Reading an antibody interface on arsenate reductase

An arginine stands among lysines and glutamates on a helix of the target, arsenate reductase (glutaredoxin) from Haloferacaceae. Beside this charged patch, a second helix leads into a loop with exposed backbone. The binder is an antibody Fv modelled across both features. All structures and outcomes here come from computation, and none has been measured.

Target sequence: MVDYVKLGFVCVQNAGRSQMSVAFAKRERKERGLEDKVEVLTGGTHPADEVHPEVVEAMQEVGIDISTQEPQEVSTGELNECDVVATMGCSTLELDADVEVRDWALDDPHGQDMETVRAIRDEIEQRVTDLFDEYVSE

Starting design: VH: EVQLVESGAEVKKPGSSVKVSCKASGGTFRDFVLSWVRQAPGQGLEWMGRIIIIFGTTRYAQKFQGRVTITADESTSTAYMELSSLRSEDTAVYYCARETPLDITFYIYYWGQGTTVTVSS VL: QSALTQPASVSGSLGQSVTISCTGTSSDVRRINYVSWYQQHPGKAPNLMIYDTNRASGVSNRFSGSKSGNTASLTISGLQAEDEADYYCSSLTRSGDFVFGGGTKLTVL

A model of the two together, with the target as the first chain:
Amino acid sequence: MVDYVKLGFVCVQNAGRSQMSVAFAKRERKERGLEDKVEVLTGGTHPADEVHPEVVEAMQEVGIDISTQEPQEVSTGELNECDVVATMGCSTLELDADVEVRDWALDDPHGQDMETVRAIRDEIEQRVTDLFDEYVSE
Amino acid sequence: EVQLVESGAEVKKPGSSVKVSCKASGGTFRDFVLSWVRQAPGQGLEWMGRIIIIFGTTRYAQKFQGRVTITADESTSTAYMELSSLRSEDTAVYYCARETPLDITFYIYYWGQGTTVTVSS
Amino acid sequence: QSALTQPASVSGSLGQSVTISCTGTSSDVRRINYVSWYQQHPGKAPNLMIYDTNRASGVSNRFSGSKSGNTASLTISGLQAEDEADYYCSSLTRSGDFVFGGGTKLTVL
Repeated sequence: MVDYVKLGFVCVQNAGRSQMSVAFAKRERKERGLEDKVEVLTGGTHPADEVHPEVVEAMQEVGIDISTQEPQEVSTGELNECDVVATMGCSTLELDADVEVRDWALDDPHGQDMETVRAIRDEIEQRVTDLFDEYVSE
Repeated sequence: EVQLVESGAEVKKPGSSVKVSCKASGGTFRDFVLSWVRQAPGQGLEWMGRIIIIFGTTRYAQKFQGRVTITADESTSTAYMELSSLRSEDTAVYYCARETPLDITFYIYYWGQGTTVTVSS
Repeated sequence: QSALTQPASVSGSLGQSVTISCTGTSSDVRRINYVSWYQQHPGKAPNLMIYDTNRASGVSNRFSGSKSGNTASLTISGLQAEDEADYYCSSLTRSGDFVFGGGTKLTVL
């Protein structure tokens, strides 16, 4: 029996790490048939105007399209509705005690060469897979 | 409406190369992601590779790595697939096809009518 | 040697239903994601019928797609003579390659 789970993915700009994270989470959710069981949320504390081009490119290399995603601000109210929030290089958020916060200390891909961006992408993919294995395995 | 018009049929000798063109219309070419897929006589569909026009990046199926080159010319809205070191088993219909986004992924939405390439001695 | 396995042929009588399966068989497609279905009549280019579980524009509601576990299915109800064709499934690997099933020849009896 799999309980309903809400996952949040947050960075400063919502244009790199958190966008890659939510895209991999949507893929895991779809592959596992969990669309009715897993909700995902993403945003930034200071959103950019668009997803970083190097991030779009790296994701398209593995068959994922995030080119139409629009970075958005996320509130603490929205994050407090999540069961787990993964934070990626953003300010400490004051969230309710029952929200599990994970600090994914991931390098910022913005302005990095593509080899570095790909490495960050691959680490995020693994962390998202591990998160699903932990919270949604039954 | 998107249209993909491929170049005409070709007859080639073993060891030579072929370059098939695919002219696109009905959209903003820079935003296209194009695949090349072939089908040998009486056989199934075989994906060869893709180009992401805006970034100029390509990905090739392992079977064709080293023999296939996919390029694009934005000024003419035309993509090209070149296959080198041709063999008789490369005799096939070669399709260009447009990939279209679905959620966070792609699917092949529209197919050209195909280019027949015959490799014979 | 396709990573997606389809039956080589299926048949059904006019007015009946048939289902064509597509199963991921390699580590790259063990968890099938976003399966598409294409119909190909002899001498013509393939046509998109189903993307994921959605019908492509202009496709009859007699065609439906579904997925359960590692198997996607195309169901054609109310078989008509023009449904006789080859049918291919397709998916993306986790590395971003498209793969096609080997194709299924549908014969309408």

Binder residues are marked HC for the heavy chain or LC for the light chain, and unmarked residues belong to the target. Numbering runs sequentially along each chain. Each trial is compared with the incumbent, the best design so far.

Trial 1. HC Thr57 in CDR-H2 grazes Glu57, while HC Ile104 in CDR-H3 rests against Lys26 and Arg27 and shares a backbone hydrogen bond with Asp65. How would HC Thr57Arg with HC Ile104Tyr change the interaction?

Prediction: It would weaken it greatly, so the starting design stays. The variant cannot be placed reliably on the target, leaving its contacts unknown. Either larger side chain might crowd the interface.

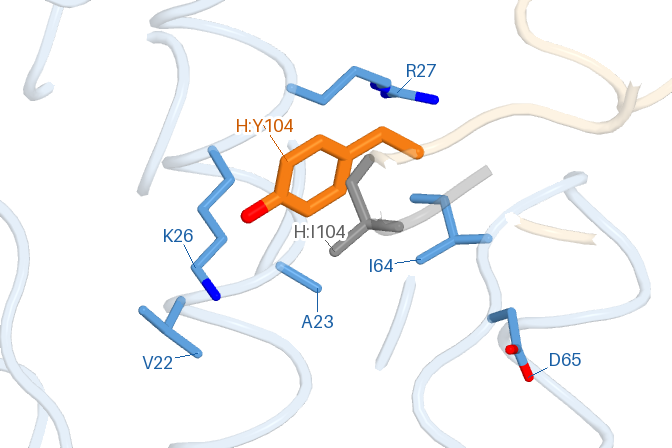
HC Ile104Tyr is overlaid on the earlier pose near Lys26, Arg27 and Asp65, with the old side chain gray, the new one orange and target residues blue. These views use one predicted model apiece and draw its polar contacts as dashes; the description keeps to bonds found in a majority of the models.

Trial 2. LC Asn33 in CDR-L1 lies against Glu31, and HC Thr57 skims Glu57. Had the incumbent carried LC Asn33Phe and HC Thr57Arg, would it hold the target more firmly?

Prediction: No, far less firmly, and both changes are dropped. Again no dependable pose emerges. The arginine shared with the first trial is a suspect, but it is not tested alone, and the bulky phenylalanine could also be responsible.

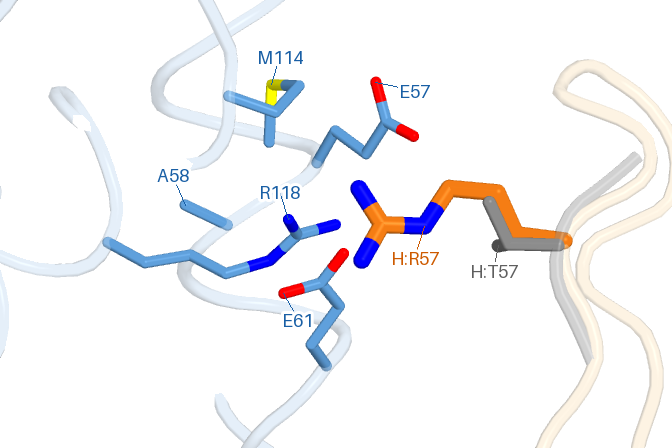
HC Thr57Arg is overlaid on the earlier pose near Glu57, Glu61 and Arg118.

Trial 3. LC Asn33 still sits against Glu31. Is LC Asn33Ala expected to increase affinity?

Prediction: Yes, an increase is expected, and this variant becomes the incumbent. The alanine nestles against both Lys30 and Glu31. Charged residues have nonpolar stems, and a methyl group probably fits against them more easily than a polar amide does.

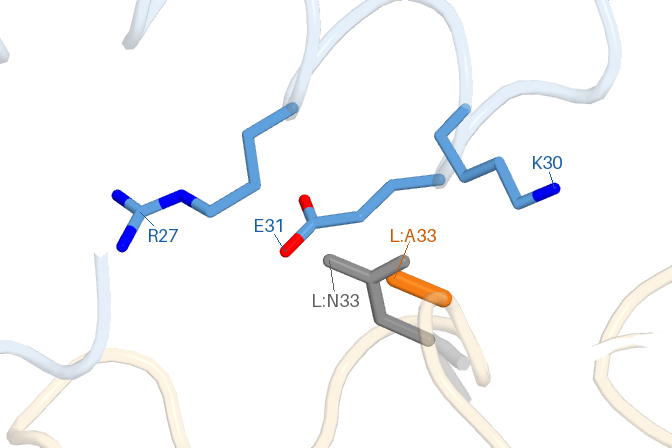
LC Asn33Ala is shown with Arg27, Lys30 and Glu31.

Trial 4. HC Ile104 now touches Lys26 and keeps its backbone bond to Asp65, while LC Arg30 has no lasting target contact. What do HC Ile104Asn and LC Arg30Gly do to binding?

Prediction: They have little effect, and the incumbent stays. The asparagine keeps the backbone bond but leaves Lys26, and the glycine finds no steady partner. Elsewhere, HC Phe55 loses Val56 and LC Lys67 loses its hydrogen bond to the Lys30 backbone. The isoleucine side chain appears dispensable.

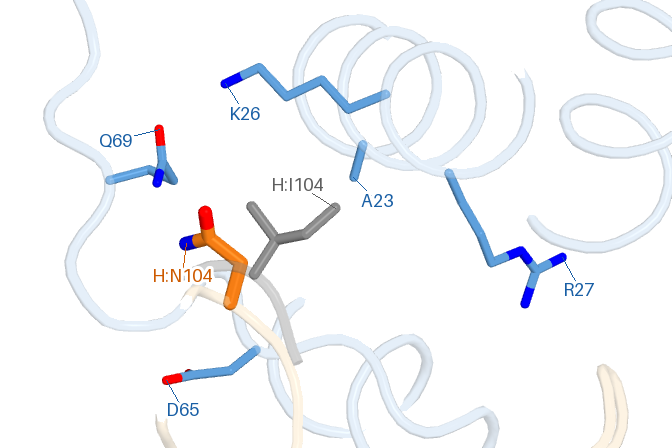
HC Ile104Asn is shown with Lys26, Arg27 and Asp65.

Trial 5. LC Tyr34 in CDR-L1 leans on Arg27 and Lys30. Is LC Tyr34Ser beneficial, detrimental or neutral?

Prediction: Neutral, so the tyrosine is retained. Serine only brushes Lys30, and HC Thr105 loses its hydrogen bond to Gly63. However, HC Ile104 and HC Phe106 reach Ile64, and LC Arg31 forms a salt bridge with Glu28. These gains may offset the missing ring.

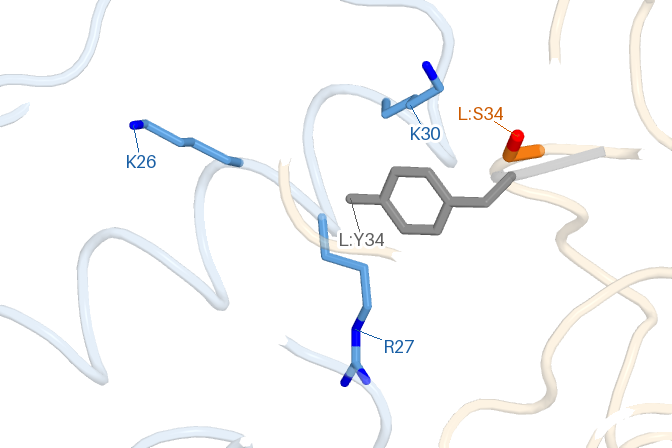
LC Tyr34Ser is shown with Lys26, Arg27 and Lys30.

Trial 6. HC Ile104 contacts Lys26 and the Asp65 backbone, and its neighbour HC Thr105 hydrogen-bonds to the Gly63 backbone. How would HC Ile104Asn with HC Thr105Ile change the interaction?

Prediction: It would strengthen it, and both changes are carried forward. The asparagine keeps the backbone pairing and adds a hydrogen bond to the Asp65 backbone. The new isoleucine hardly reaches Gly63 and Ile64, but HC Phe106 gains a backbone bond with Gly63 and contact with Ile64, while HC Ile52 meets Glu61. CDR-H3 seems to settle more closely along the target loop. The asparagine brought no gain with a different partner in trial 4, so the benefit may depend on the combination.

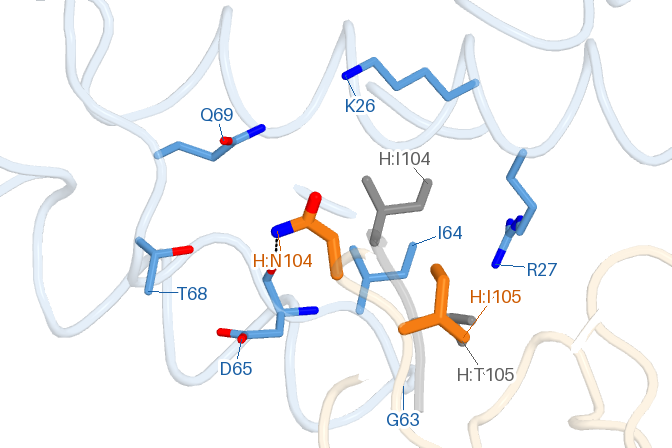
HC Ile104Asn and HC Thr105Ile are shown with Gly63, Ile64 and Asp65.

Trial 7. LC Arg94 in CDR-L3 forms salt bridges with Glu28 and Glu31 while lying against the like-charged Arg27. LC Tyr34 touches Arg27 and Lys30. With LC Tyr34Lys and LC Arg94Phe, would the binder hold on more firmly?

Prediction: No, far less firmly, and the incumbent stands. There is no trustworthy pose to inspect. Phenylalanine cannot form salt bridges, and lysine would bring positive charge near Arg27 and Lys30, so either change could contribute.

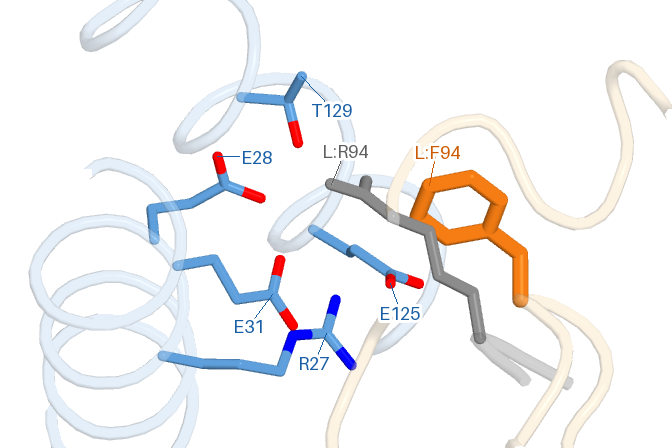
LC Arg94Phe is shown with Arg27, Glu28 and Glu31.

Trial 8. Neither HC Thr100 in CDR-H3 nor LC Thr93 in CDR-L3 touches the target consistently. Are HC Thr100Val and LC Thr93Leu expected to increase affinity?

Prediction: Yes, an increase is expected, and both join the incumbent. The valine still has no steady contact, the leucine just reaches Val62, and LC Arg31 gains a salt bridge with Glu28. Direct contacts explain little here. The pair may help shape the binder's loops.

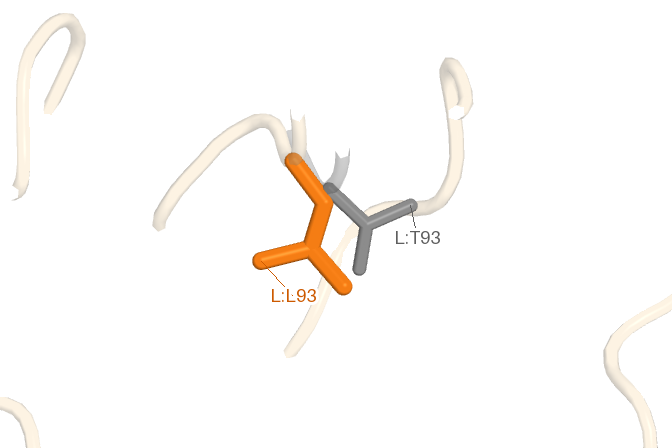
LC Thr93Leu is shown with no target residue close enough to draw.

Trial 9. LC Gly96 lightly touches Glu61 and Val62, while LC Arg94 lies along Arg27 and pairs with Glu28 and Glu31. What do LC Arg94Thr and LC Gly96Tyr do to binding?

Prediction: They impair it severely and are discarded. The tyrosine hydrogen-bonds to Arg27 and Glu125 and presses against Arg27 and Val62, but the threonine has no steady contact. Although LC Arg30 picks up Glu31, LC Arg31 loses Glu28, LC Lys67 loses Lys30 and LC Leu92 loses Gly63. The new contacts apparently cannot replace the light chain's former network.

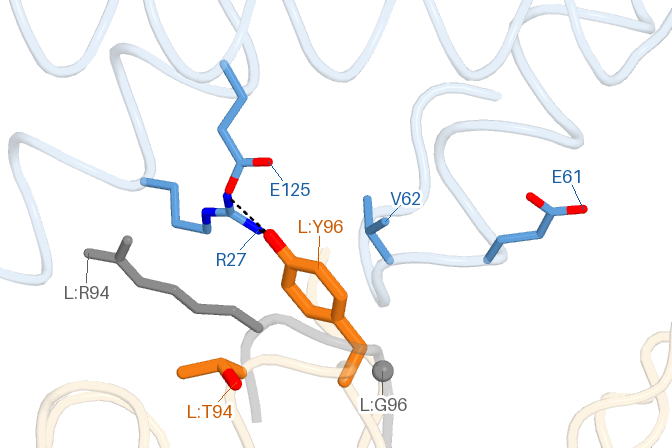
LC Arg94Thr and LC Gly96Tyr are shown near Arg27, Val62 and Glu125, with the old binder overlaid on the new pose.

Trial 10. HC Phe106 covers Gln60, Gly63, Ile64 and Asp65 and bonds to the Gly63 backbone. LC Tyr34 rests on Arg27 and Lys30. Is HC Phe106Arg with LC Tyr34Leu beneficial, detrimental or neutral?

Prediction: Detrimental, so neither is kept. The arginine retains the Gly63 contacts and hydrogen-bonds to Gln60, but no longer covers Ile64 or Asp65. The leucine touches Arg27, Lys30 and Glu31, and HC Asp103 gains a salt bridge with Lys30. Meanwhile HC Ile52 leaves Glu61 and LC Arg31 leaves Glu31. Losing the broad face of either ring may outweigh the added polar bonds.

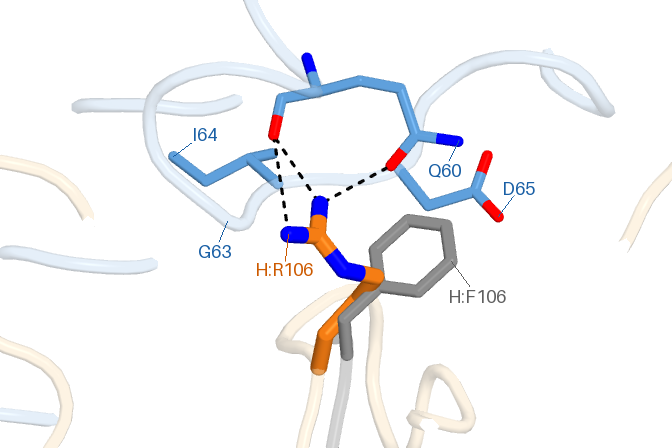
HC Phe106Arg is shown with Gln60, Gly63, Ile64 and Asp65.

Trial 11. The ring of LC Tyr34 spans Arg27 and Lys30. How would LC Tyr34His alone change the interaction?

Prediction: It would weaken it, and tyrosine stays. Histidine keeps Lys30 but loses Arg27, and LC Arg31 comes away from Glu31. The smaller ring probably gives up useful surface without the compensating contacts that serine allowed in an earlier incumbent.

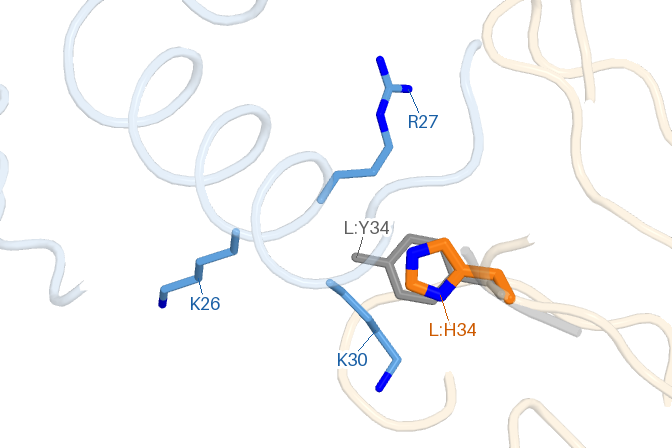
LC Tyr34His is shown with Lys26, Arg27 and Lys30.

Trial 12. In CDR-H2, HC Ile52 sits against Gln60 and Glu61, and HC Phe55 against Glu57. Had the incumbent carried HC Ile52Leu and HC Phe55Asn, would it hold on more firmly?

Prediction: No, about as firmly as before, and the incumbent is unchanged. Leucine keeps the same partners, while asparagine hydrogen-bonds to Glu57. HC Ile54 also meets Glu57, and HC Thr57 bonds to Arg118. This region seems able to exchange packing for polar contact at little cost.

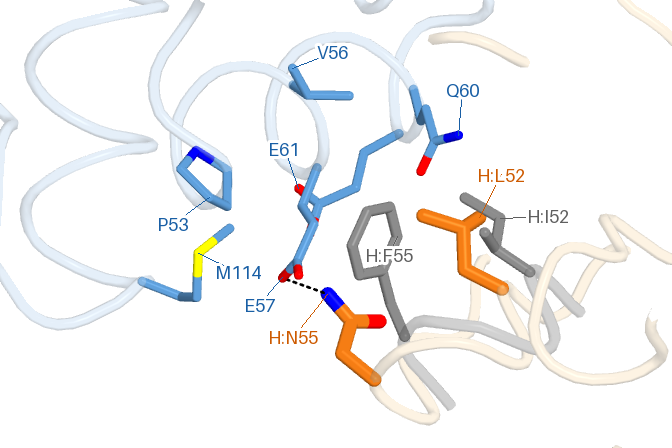
HC Ile52Leu and HC Phe55Asn are shown with Glu57, Gln60 and Glu61.

Trial 13. HC Phe55 touches Glu57, and LC Arg94 reaches along Arg27 to Glu28 and Glu31. Are HC Phe55Arg and LC Arg94Lys expected to increase affinity?

Prediction: No, little change is expected, and neither is adopted. The new arginine adds a salt bridge with Glu57, and the lysine reproduces the contacts of LC Arg94, though LC Arg31 loses its bridge to Glu28. Together with trials 7 and 9, this suggests that positive charge is the useful feature at LC position 94.

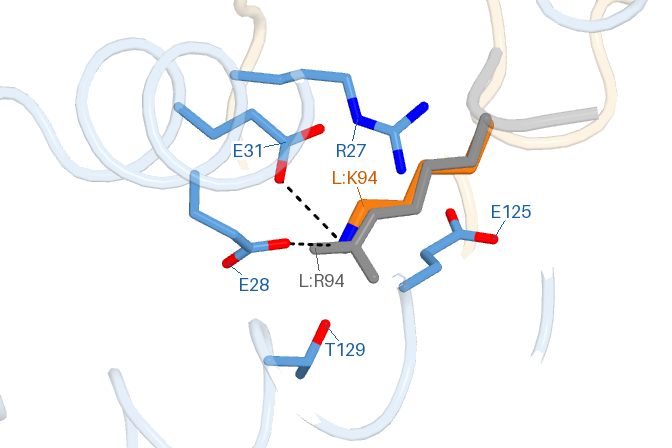
LC Arg94Lys is shown with Arg27, Glu28 and Glu31.

Trial 14. LC Tyr34 remains against Arg27 and Lys30. What does LC Tyr34Gln do to binding?

Prediction: It impairs it greatly and is set aside. Glutamine makes only glancing contact with Arg27, Lys30 and Glu31. LC Arg94 stops resting on Arg27 and gains a salt bridge with Glu125. A flexible amide may both replace the ring poorly and unsettle its neighbours, although the contacts do not fully explain why serine fared so much better.

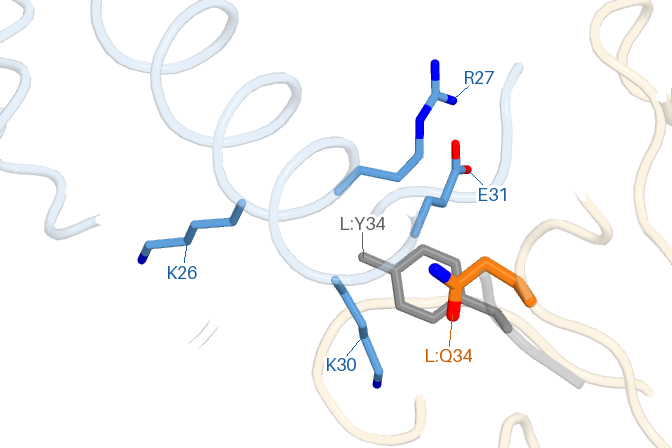
LC Tyr34Gln is shown with Arg27, Lys30 and Glu31.

Trial 15. HC Ile105 grazes Gly63 and Ile64, and LC Ala33 fits against Lys30 and Glu31. Is HC Ile105His with LC Ala33Asn beneficial, detrimental or neutral?

Prediction: Strongly detrimental, so both are dropped. Histidine rests on Ile64 and asparagine still touches Lys30 and Glu31, but LC Arg31 loses its bridge to Glu28 and LC Lys67 its bond to Lys30. Reversing trial 3 plausibly accounts for part of the loss, though the histidine's share is unknown.

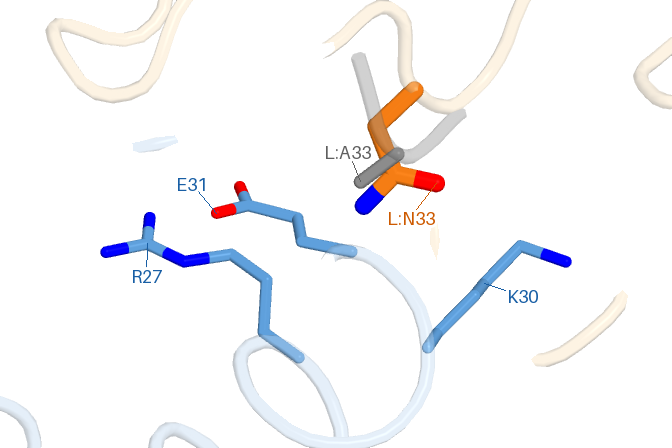
LC Ala33Asn is shown with Arg27, Lys30 and Glu31.

The best design overall is the incumbent from trial 8, which is predicted to bind far better than the start and has a confidently modelled interface. It carries HC Thr100Val, HC Ile104Asn, HC Thr105Ile, LC Asn33Ala and LC Thr93Leu.

Final design: VH: EVQLVESGAEVKKPGSSVKVSCKASGGTFRDFVLSWVRQAPGQGLEWMGRIIIIFGTTRYAQKFQGRVTITADESTSTAYMELSSLRSEDTAVYYCAREVPLDNIFYIYYWGQGTTVTVSS VL: QSALTQPASVSGSLGQSVTISCTGTSSDVRRIAYVSWYQQHPGKAPNLMIYDTNRASGVSNRFSGSKSGNTASLTISGLQAEDEADYYCSSLLRSGDFVFGGGTKLTVL

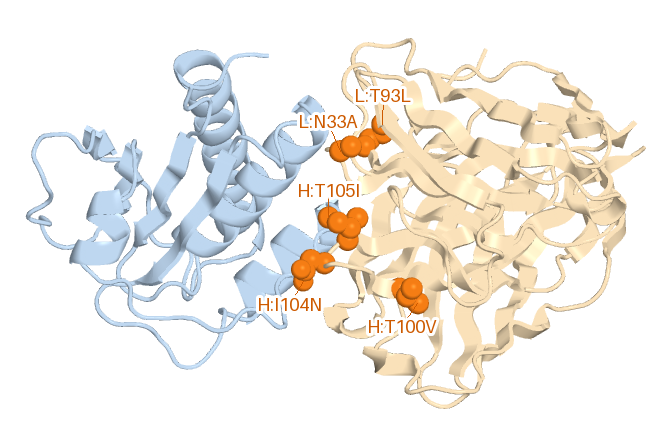
The final complex shows the target in pale blue and the binder in pale orange, with side chains that differ from the start as orange spheres.

Against the charged helix, the predictions favor a small alanine at LC position 33, tyrosine at LC position 34 across Arg27 and Lys30, and arginine or lysine at LC position 94 facing Glu28 and Glu31. LC Arg31 adds salt bridges with Glu28 and Glu138, while LC Asp52 and LC Lys67 engage Lys30.

Along the target loop, they favor backbone hydrogen bonds from HC Asn104 to Asp65 and from HC Phe106 to Gly63, with HC Ile105 between them and the phenyl ring covering the loop. The nonpolar HC Val100 and LC Leu93 are favored as a pair despite little direct contact. HC position 55 appears permissive, accepting aromatic, polar or positive side chains beside Glu57.

The predictions argue against histidine or glutamine at LC position 34. On the evidence of paired changes only, they also discourage removing the charge at LC position 94, replacing HC Phe106 with arginine, and combining arginine at HC position 57 with a large ring at HC position 104 or LC position 33.